# Fitting a helical minibinder to an ArsR regulator

How can a small protein cover exposed hydrophobic side chains without cutting their polar neighbours off from water? That is the problem posed by this mostly helical site on an ArsR family transcription regulator from Lactobacillaceae.

Target sequence: MVSSEEALQEFRETIPIFEVLADERRQQIMIELSQHAQGMTVGELTERMHISQPAVSHQLKTLKERHFVAVEHQGTRNYYRVTFDAPLTQVEHLIHTLKADLELKPYLH

Starting minibinder, 71 residues: MSLKEMLELLREAAKESEDPEIKELFLPKAFFFGVMLLFISEDPEERERLLKIVREIPEEIKEVKEEMEEQ

In silico complex, binder last:
């Protein structure tokens, strides 16, 4: 239904949204968080990565500002979790062409 | 179209193009769908396959960025 030129234009309009995920460090963080539904602290993420804890914290701040992660404060600890809500809203017209077998509701916070 | 089919389509579209700008358009989005699928998947075999895929896409993005810098 959508022509290749129309699809390319729609993807180009989303470049600023997904540019944050083109970075290797942020990609690693997203992979780790996707495997831990309850979330992870900065310390736990740092143990899985080969960069400093301040660098991990900085990347998490960027991901949070761009709405790919959220933070939950439990006691003295901050747990980071992946979120898909805001990025999916920004590509909604593309998503609407997908079949009904998309079962994303439990994970869109 | 399922999320799996969308992921596969985005990766195949990137592979078929010789234009690095087009590859860079599709690959970060493919990564997003891959991570989303990994997060919601409950089947151990599917999770293992998805984990492999989401680890491969970053290398593809790196290759595209290096190709663009060399030109």
């Amino acid at each position: 239904m959508v022509s290749s030129e129309e699809a390319l234009q729609e993807f180009r309009e989303t470049i600023p949204i997904f540019e944050v995920l083109a970075d290797e460090r942020r990609q690693q963080i997203m992979i780790e968080l996707s495997q831990h539904a309850q979330g992870m602290t900065v310390g736990e993420l740092t143990e899985r990565m080969h960069i400093s804890q301040p660098a991990v914290s900085h990347q998490l701040k960027t991901l949070k500002e761009r709405h790919f992660v959220a933070v939950e404060h439990q006691g003295t600890r901050n747990y980071y979790r992946v979120t898909f809500d805001a990025p999916l809203t920004q590509v909604e017209h593309l998503i609407h062409t997908l079949k009904a077998d998309l079962e994303l509701k439990p994970y869109l916070h | 179209m399922s999320l799996k089919e969308m992921l596969e389509l985005l990766r195949e579209a990137a592979k078929e193009s010789e234009d690095p700008e087009i590859k860079e358009l599709f690959l970060p989005k493919a990564f997003f769908f891959g991570v989303m699928l990994l997060f919601i998947s409950e089947d151990p075999e599917e999770r293992e396959r998805l984990l492999k895929i989401v680890r491969e896409i970053p290398e593809e993005i790196k290759e595209v960025k290096e190709e663009m810098e060399e030109q």

Every structure here, and every verdict on whether binding rises, falls or holds, is computed rather than measured. Each variant is built from and compared with the best so far, the working design. Replacements are always in the binder, and the residues they touch are the target's.

## Helix 2 and its neighbours

What happens with Phe26Trp and Ile40Val, where the original residues touch target Phe11 and Tyr107, respectively?

Prediction: The variant underperforms badly in silico, with no reliable bound arrangement whose contacts could explain why.

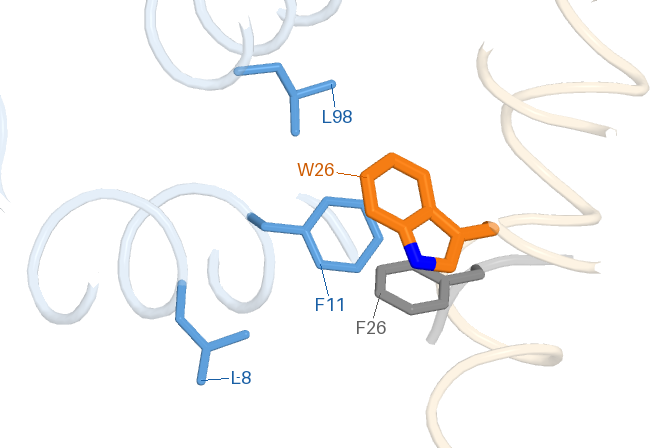
Phe26Trp near target Phe11, with the old side chain gray, the new one orange and target residues blue. In every panel, a dashed line is a polar contact in that particular model; some don't hold up in repeat predictions, and the text doesn't count them.

Binder Lys29 lies against Phe11 and Phe18, hydrogen-bonding to Thr14 and the Phe11 backbone, while Pro58 touches Gln27. What do Lys29Tyr and Pro58Gln do?

Prediction: Predicted affinity increases greatly, and both are carried forward. Tyr29 keeps those partners, reaches Val91 and also bonds to the Thr14 backbone. Gln58 hydrogen-bonds to Gln27 and touches Ile31. Broader coverage probably helps, though neither replacement can be credited alone.

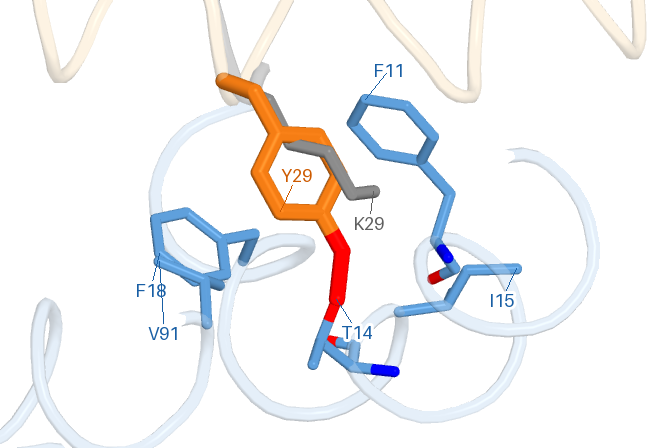
Lys29Tyr among target Phe11, Thr14, Phe18 and Val91.

Binder Pro28 touches Phe18, Phe33 touches Ile95, and Met36 spans Phe84 and Leu88. How do Pro28Gln, Phe33Tyr and Met36Thr fare?

Prediction: The variant scores far below the working design. Gln28 adds a hydrogen bond to the Glu19 backbone, Tyr33 moves to Leu88 and Val91, and Thr36 loses Leu88. Hydroxyls may suit this greasy patch poorly.

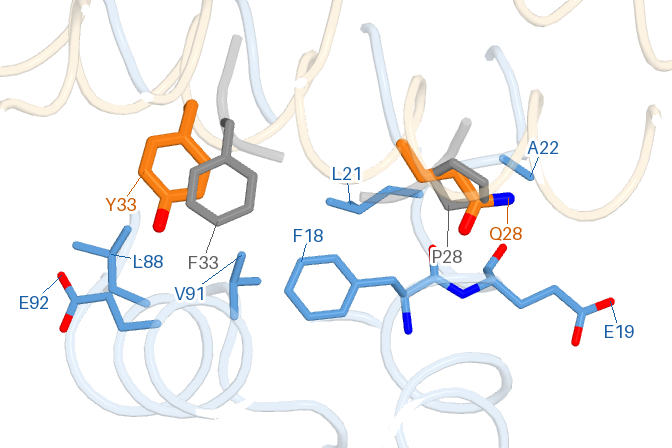
Pro28Gln and Phe33Tyr with target Phe18, Glu19, Leu88 and Val91.

Binder Met6 touches Ile95, Leu98 and Ala100, and Phe32 sits among Phe18, Leu21, Phe68, Phe84, Pro87 and Leu88. What follows from Met6Lys and Phe32Leu?

Prediction: A weaker binder is expected. Lys6 retains only Ile95, and Leu32 loses Phe18, Pro87 and Leu88, suggesting an underfilled pocket.

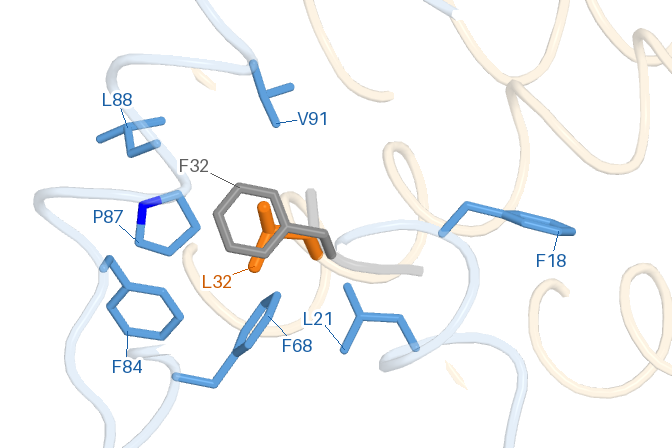
Phe32Leu among target Phe18, Leu21, Phe68 and Phe84.

Binder Tyr29 hydrogen-bonds to Phe11 and Thr14, and Lys65 to the Ala22 backbone. What about Tyr29Phe with Lys65Tyr?

Prediction: Predicted binding is reduced. Phe29 keeps only Phe18 and Val91, and Tyr65 simply rests against Ala22. Both give up hydrogen bonds, apparently without enough in return.

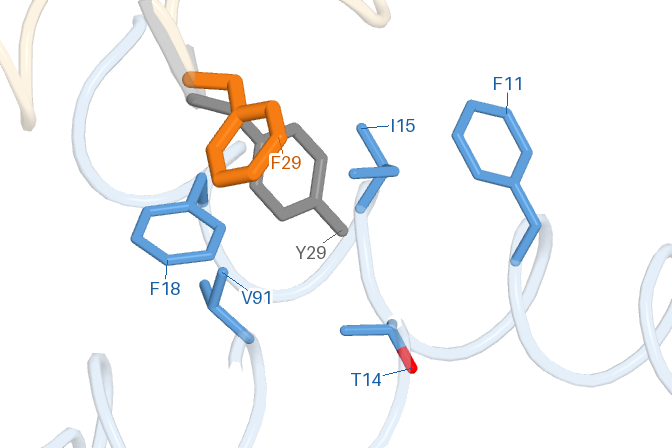
Tyr29Phe beside target Phe11, Thr14, Phe18 and Val91.

## The rim and the ends of helix 2

Binder Phe26 contacts Leu8 and Phe11, while Arg47 grazes Ser34 and Gln35. Where do Phe26Tyr and Arg47Thr lead?

Prediction: Predicted binding is essentially unchanged, and the working design stays. Tyr26 switches to Leu98, perhaps an even trade, and Thr47 only skims Gln35.

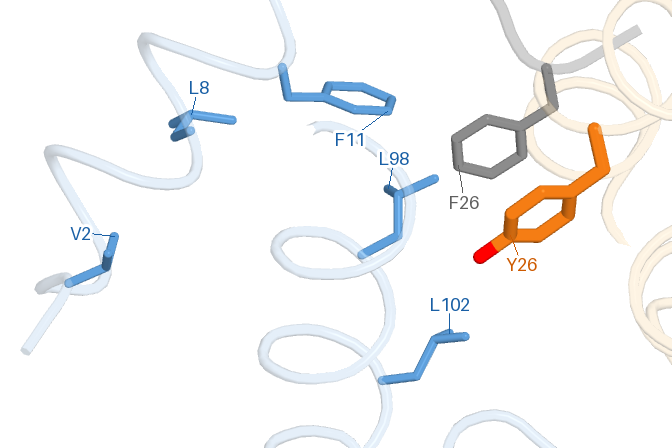
Phe26Tyr with target Leu8, Phe11 and Leu98.

Binder Met1 touches Leu98 and Ala100 and forms backbone hydrogen bonds with Lys99 through Asp101. Ile61 touches Ala22. What do Met1Val and Ile61Leu change?

Prediction: The variant scores about level and is not kept. Both new residues make only glancing contact, while binder Pro28 gains Leu21 and Ala22. The terminal hydrogen bonds may contribute little.

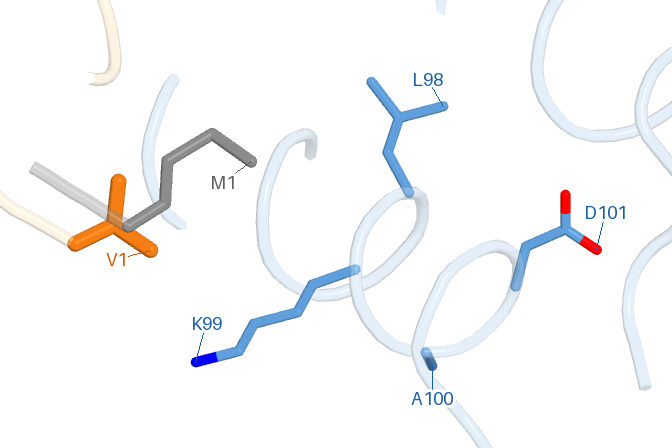
Met1Val beside target Leu98 through Asp101.

Binder Pro28 touches Phe18, Tyr29 bonds to Phe11 and Thr14, and Phe39 meets Ser34, Ala37, Val82 and Phe84. What comes of Pro28Asp, Tyr29Leu and Phe39Tyr?

Prediction: This variant outperforms the working design in silico and replaces it. The binder shifts, with Asp28 and Tyr39 keeping their predecessors' partners and Leu29 touching Phe18 and Val91. These contacts do not explain the gain, but the hydrogen bonds at position 29 appear dispensable here.

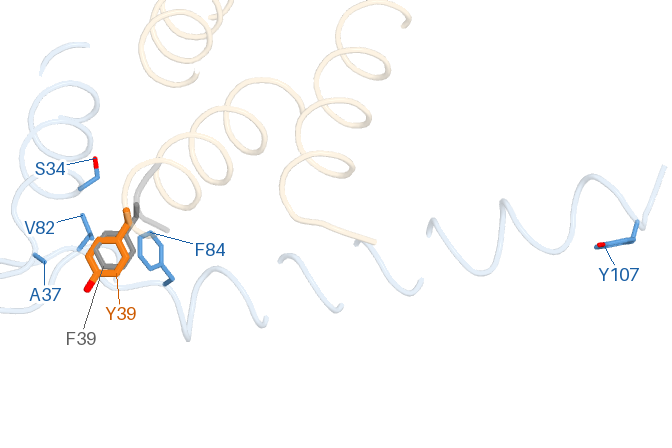
Phe39Tyr among target Ser34, Ala37, Val82 and Phe84.

Binder Glu24 brushes Glu19 and Ala22, and Phe26 rests on Phe11. How does Glu24Ala with Phe26Leu compare?

Prediction: Predicted affinity holds about steady, and neither is adopted. Both new residues lack lasting target contact, suggesting that these positions bear little load.

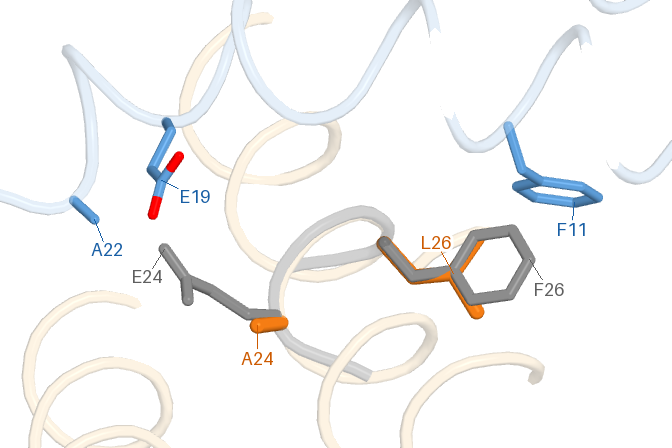
Glu24Ala and Phe26Leu near target Phe11, Glu19 and Ala22.

## The flanks of the interface

Binder Met6 touches Ile95, Leu38 grazes Ser34, and Gln58 hydrogen-bonds to Gln27. What is the effect of Met6Leu, Leu38Met and Gln58Asn?

Prediction: Predicted affinity decreases. Leu6 keeps Ile95 and Met38 reaches Gln35, while Asn58 touches Gln27 without bonding. The shorter amide may lose that bond with no extra packing to compensate.

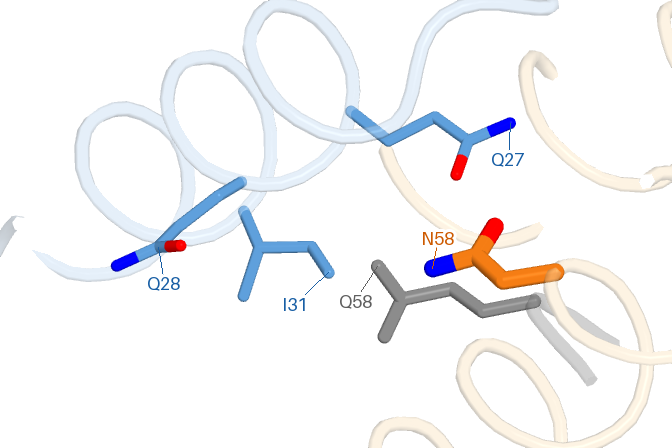
Gln58Asn beside target Gln27, Gln28 and Ile31.

Binder Leu25 lies across Phe11, Thr14 and Ile15, and Leu38 skims Ser34. What if the replacements are Leu25Trp and Leu38Ser?

Prediction: The variant underperforms in silico. Trp25 adds Leu94 and hydrogen bonds to Thr14, and Ser38 still skims Ser34. Binder Val35 loses Met30, however, so local gains may cost packing elsewhere.

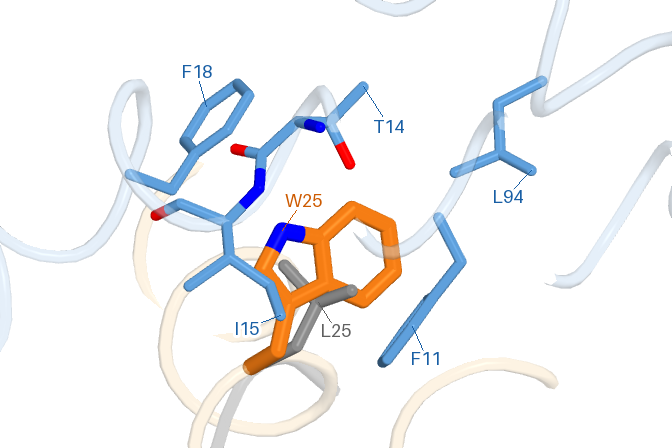
Leu25Trp with target Phe11, Thr14, Ile15 and Leu94.

Binder Leu10, in helix 1, now has no stable partner, and Gln58, in helix 3, bonds to Gln27. How do Leu10Phe and Gln58Met fare?

Prediction: A stronger binder is expected, and both enter the working design. Phe10 reaches Val91 and Ile95, while Met58 lies along Gln27 and Ile31. Burying more nonpolar surface plausibly outweighs the lost hydrogen bond.

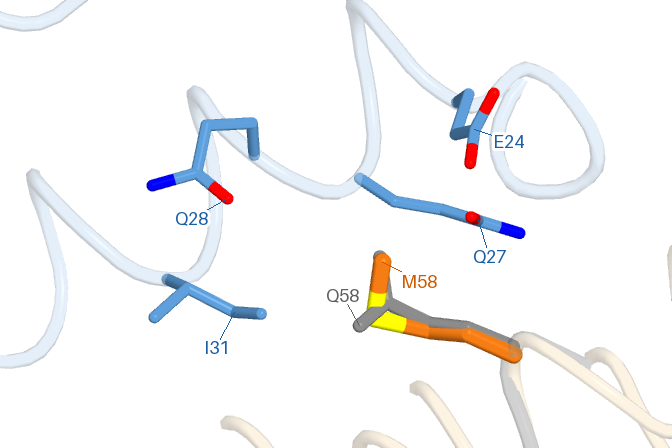
Gln58Met beside target Gln27 and Ile31.

## The central face and its surroundings

Binder Phe31 sits among Leu21, Gln27, Met30 and Ile31, and Val54 also touches Ile31. What do Phe31Tyr and Val54Leu do?

Prediction: The variant scores far below the working design and cannot be placed reliably on the target. An added hydroxyl or a larger neighbour might crowd this corner.

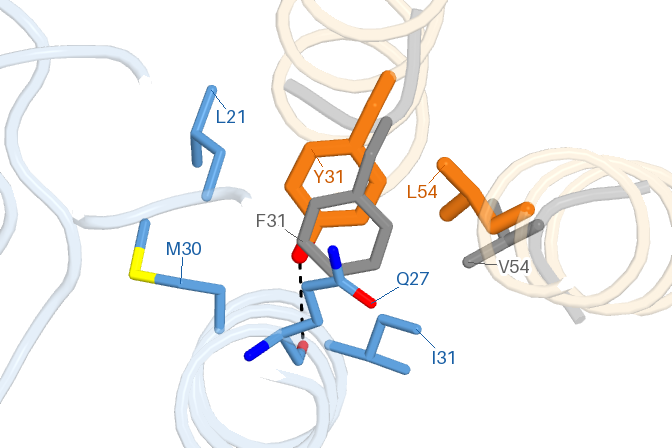
Phe31Tyr and Val54Leu with target Leu21, Gln27, Met30 and Ile31.

Binder Phe10 covers Val91 and Ile95, Glu24 lies near the similarly charged Glu19, and Leu25 spans Phe11, Thr14 and Ile15. What follows from Phe10Asn, Glu24Asp and Leu25Val?

Prediction: Predicted binding is greatly reduced. Asn10 disengages, Asp24 just brushes Ala22, and Val25 loses Thr14. Lost hydrophobic coverage probably outweighs any relief of repulsion.

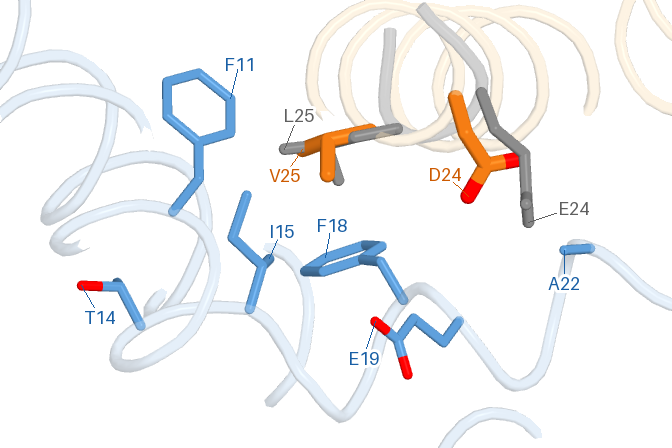
Leu25Val and Glu24Asp near target Phe11, Thr14, Ile15 and Glu19.

Binder Leu29 touches Phe18, Leu51 grazes Ile31 and Gln35, and Ile61 meets Ala22. What about Leu29Val, Leu51Trp and Ile61Val?

Prediction: A much weaker binder is expected, and no dependable complex emerges. Shorter valines and a bulky tryptophan could disturb helix packing, but the cause is unresolved.

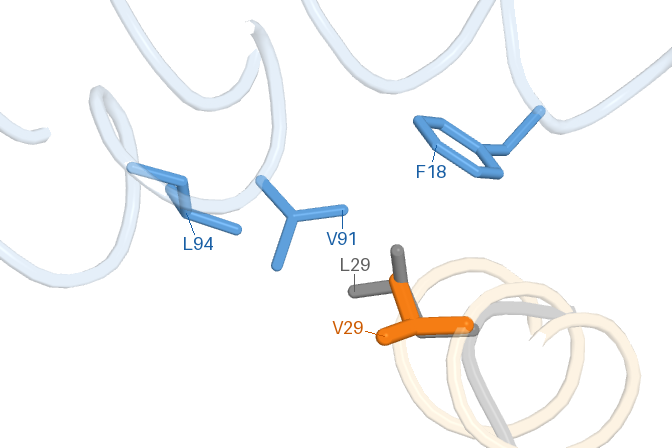
Leu29Val, overlaid on the working design's pose, near target Phe18, Val91 and Leu94.

Binder Phe32 fills the pocket by Phe68, Val35 touches Met30 and Phe84, and Leu38 brushes Ser34. Where do Phe32Tyr, Val35Arg and Leu38Phe lead?

Prediction: Predicted affinity decreases sharply, leaving the binder's placement uncertain. Burying a hydroxyl and a charge among nonpolar residues is a plausible penalty.

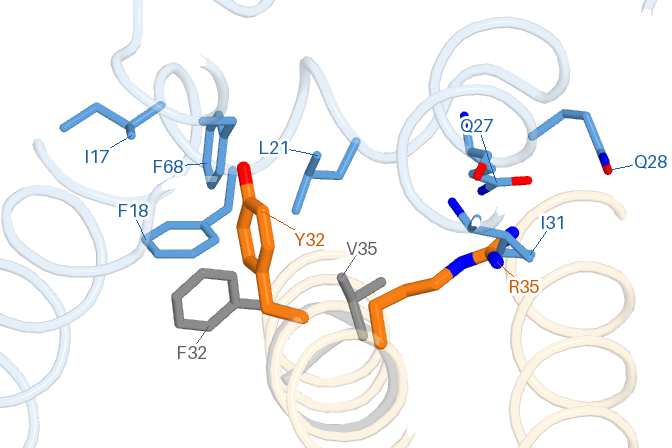
Phe32Tyr and Val35Arg, overlaid on the working design's pose, near target Phe18, Leu21, Ile31 and Phe68.

Binder Val35 bridges Met30 and Phe84, and Met36 bridges Phe84 and Leu88. How does Val35Leu with Met36Ala compare?

Prediction: It underperforms by a wide margin in silico. Leu35 keeps both partners, but Ala36 loses Leu88, and the binder shifts, its Phe10 leaving Val91 and Ile95. Like threonine earlier, alanine may be too short here.

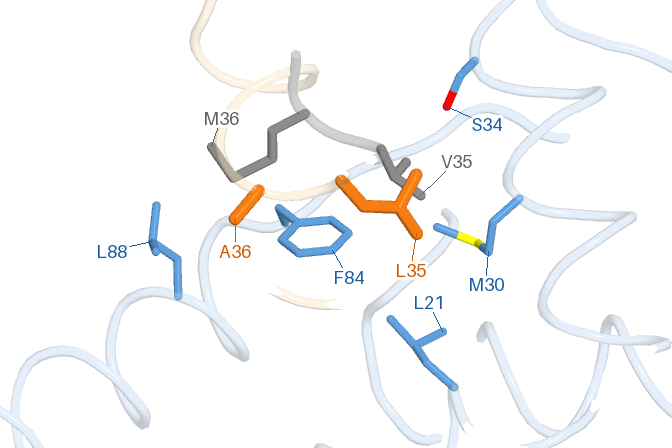
Val35Leu and Met36Ala with target Met30, Phe84 and Leu88.

Binder Phe31 and Phe32 share target Leu21 and reach Met30 and Phe68, respectively. What happens with Phe31Leu and Phe32Met?

Prediction: Predicted binding is much reduced, with no trustworthy bound structure. Aliphatic side chains may be unable to fill the space the rings occupy.

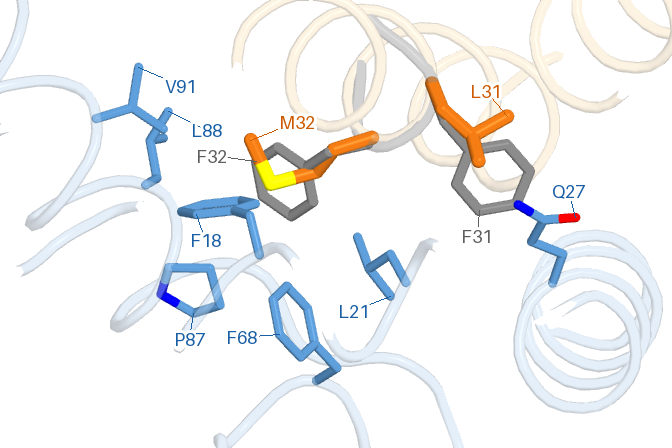
Phe31Leu and Phe32Met, overlaid on the working design's pose, near target Phe18, Leu21, Gln27 and Phe68.

## The whole interface

The best design overall carries Leu10Phe, Pro28Asp, Lys29Leu, Phe39Tyr and Pro58Met, and scores far above the start in silico, with a confidently modelled interface.

Final sequence: MSLKEMLELFREAAKESEDPEIKELFLDLAFFFGVMLLYISEDPEERERLLKIVREIMEEIKEVKEEMEEQ

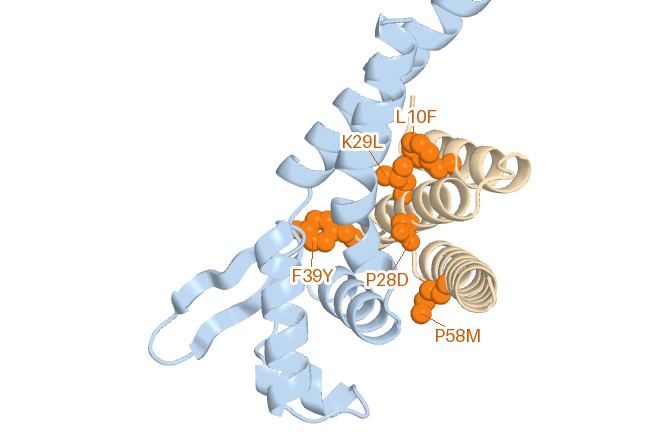
The final complex, with the target pale blue, the binder pale orange and side chains that differ from the start as orange spheres.

What, then, does this target want? The predictions favor a hydrophobic face on binder helix 2: phenylalanines at 31 and 32, compact Val35, and Met36 long enough to reach target Leu88. Binder Leu25, Leu29 and Tyr39 extend that face, with Asp28 alongside. From the flanking helices, they favor a ring at 10 against target Val91 and Ile95, and a long side chain at 58 against target Gln27 and Ile31. Binder positions 1, 24 and 47 appear more forgiving.

Because replacements come in groups, these preferences remain inferences. The predictions argue against shrinking the central side chains, placing polar groups among them, or adding hydrogen bonds at the expense of packing.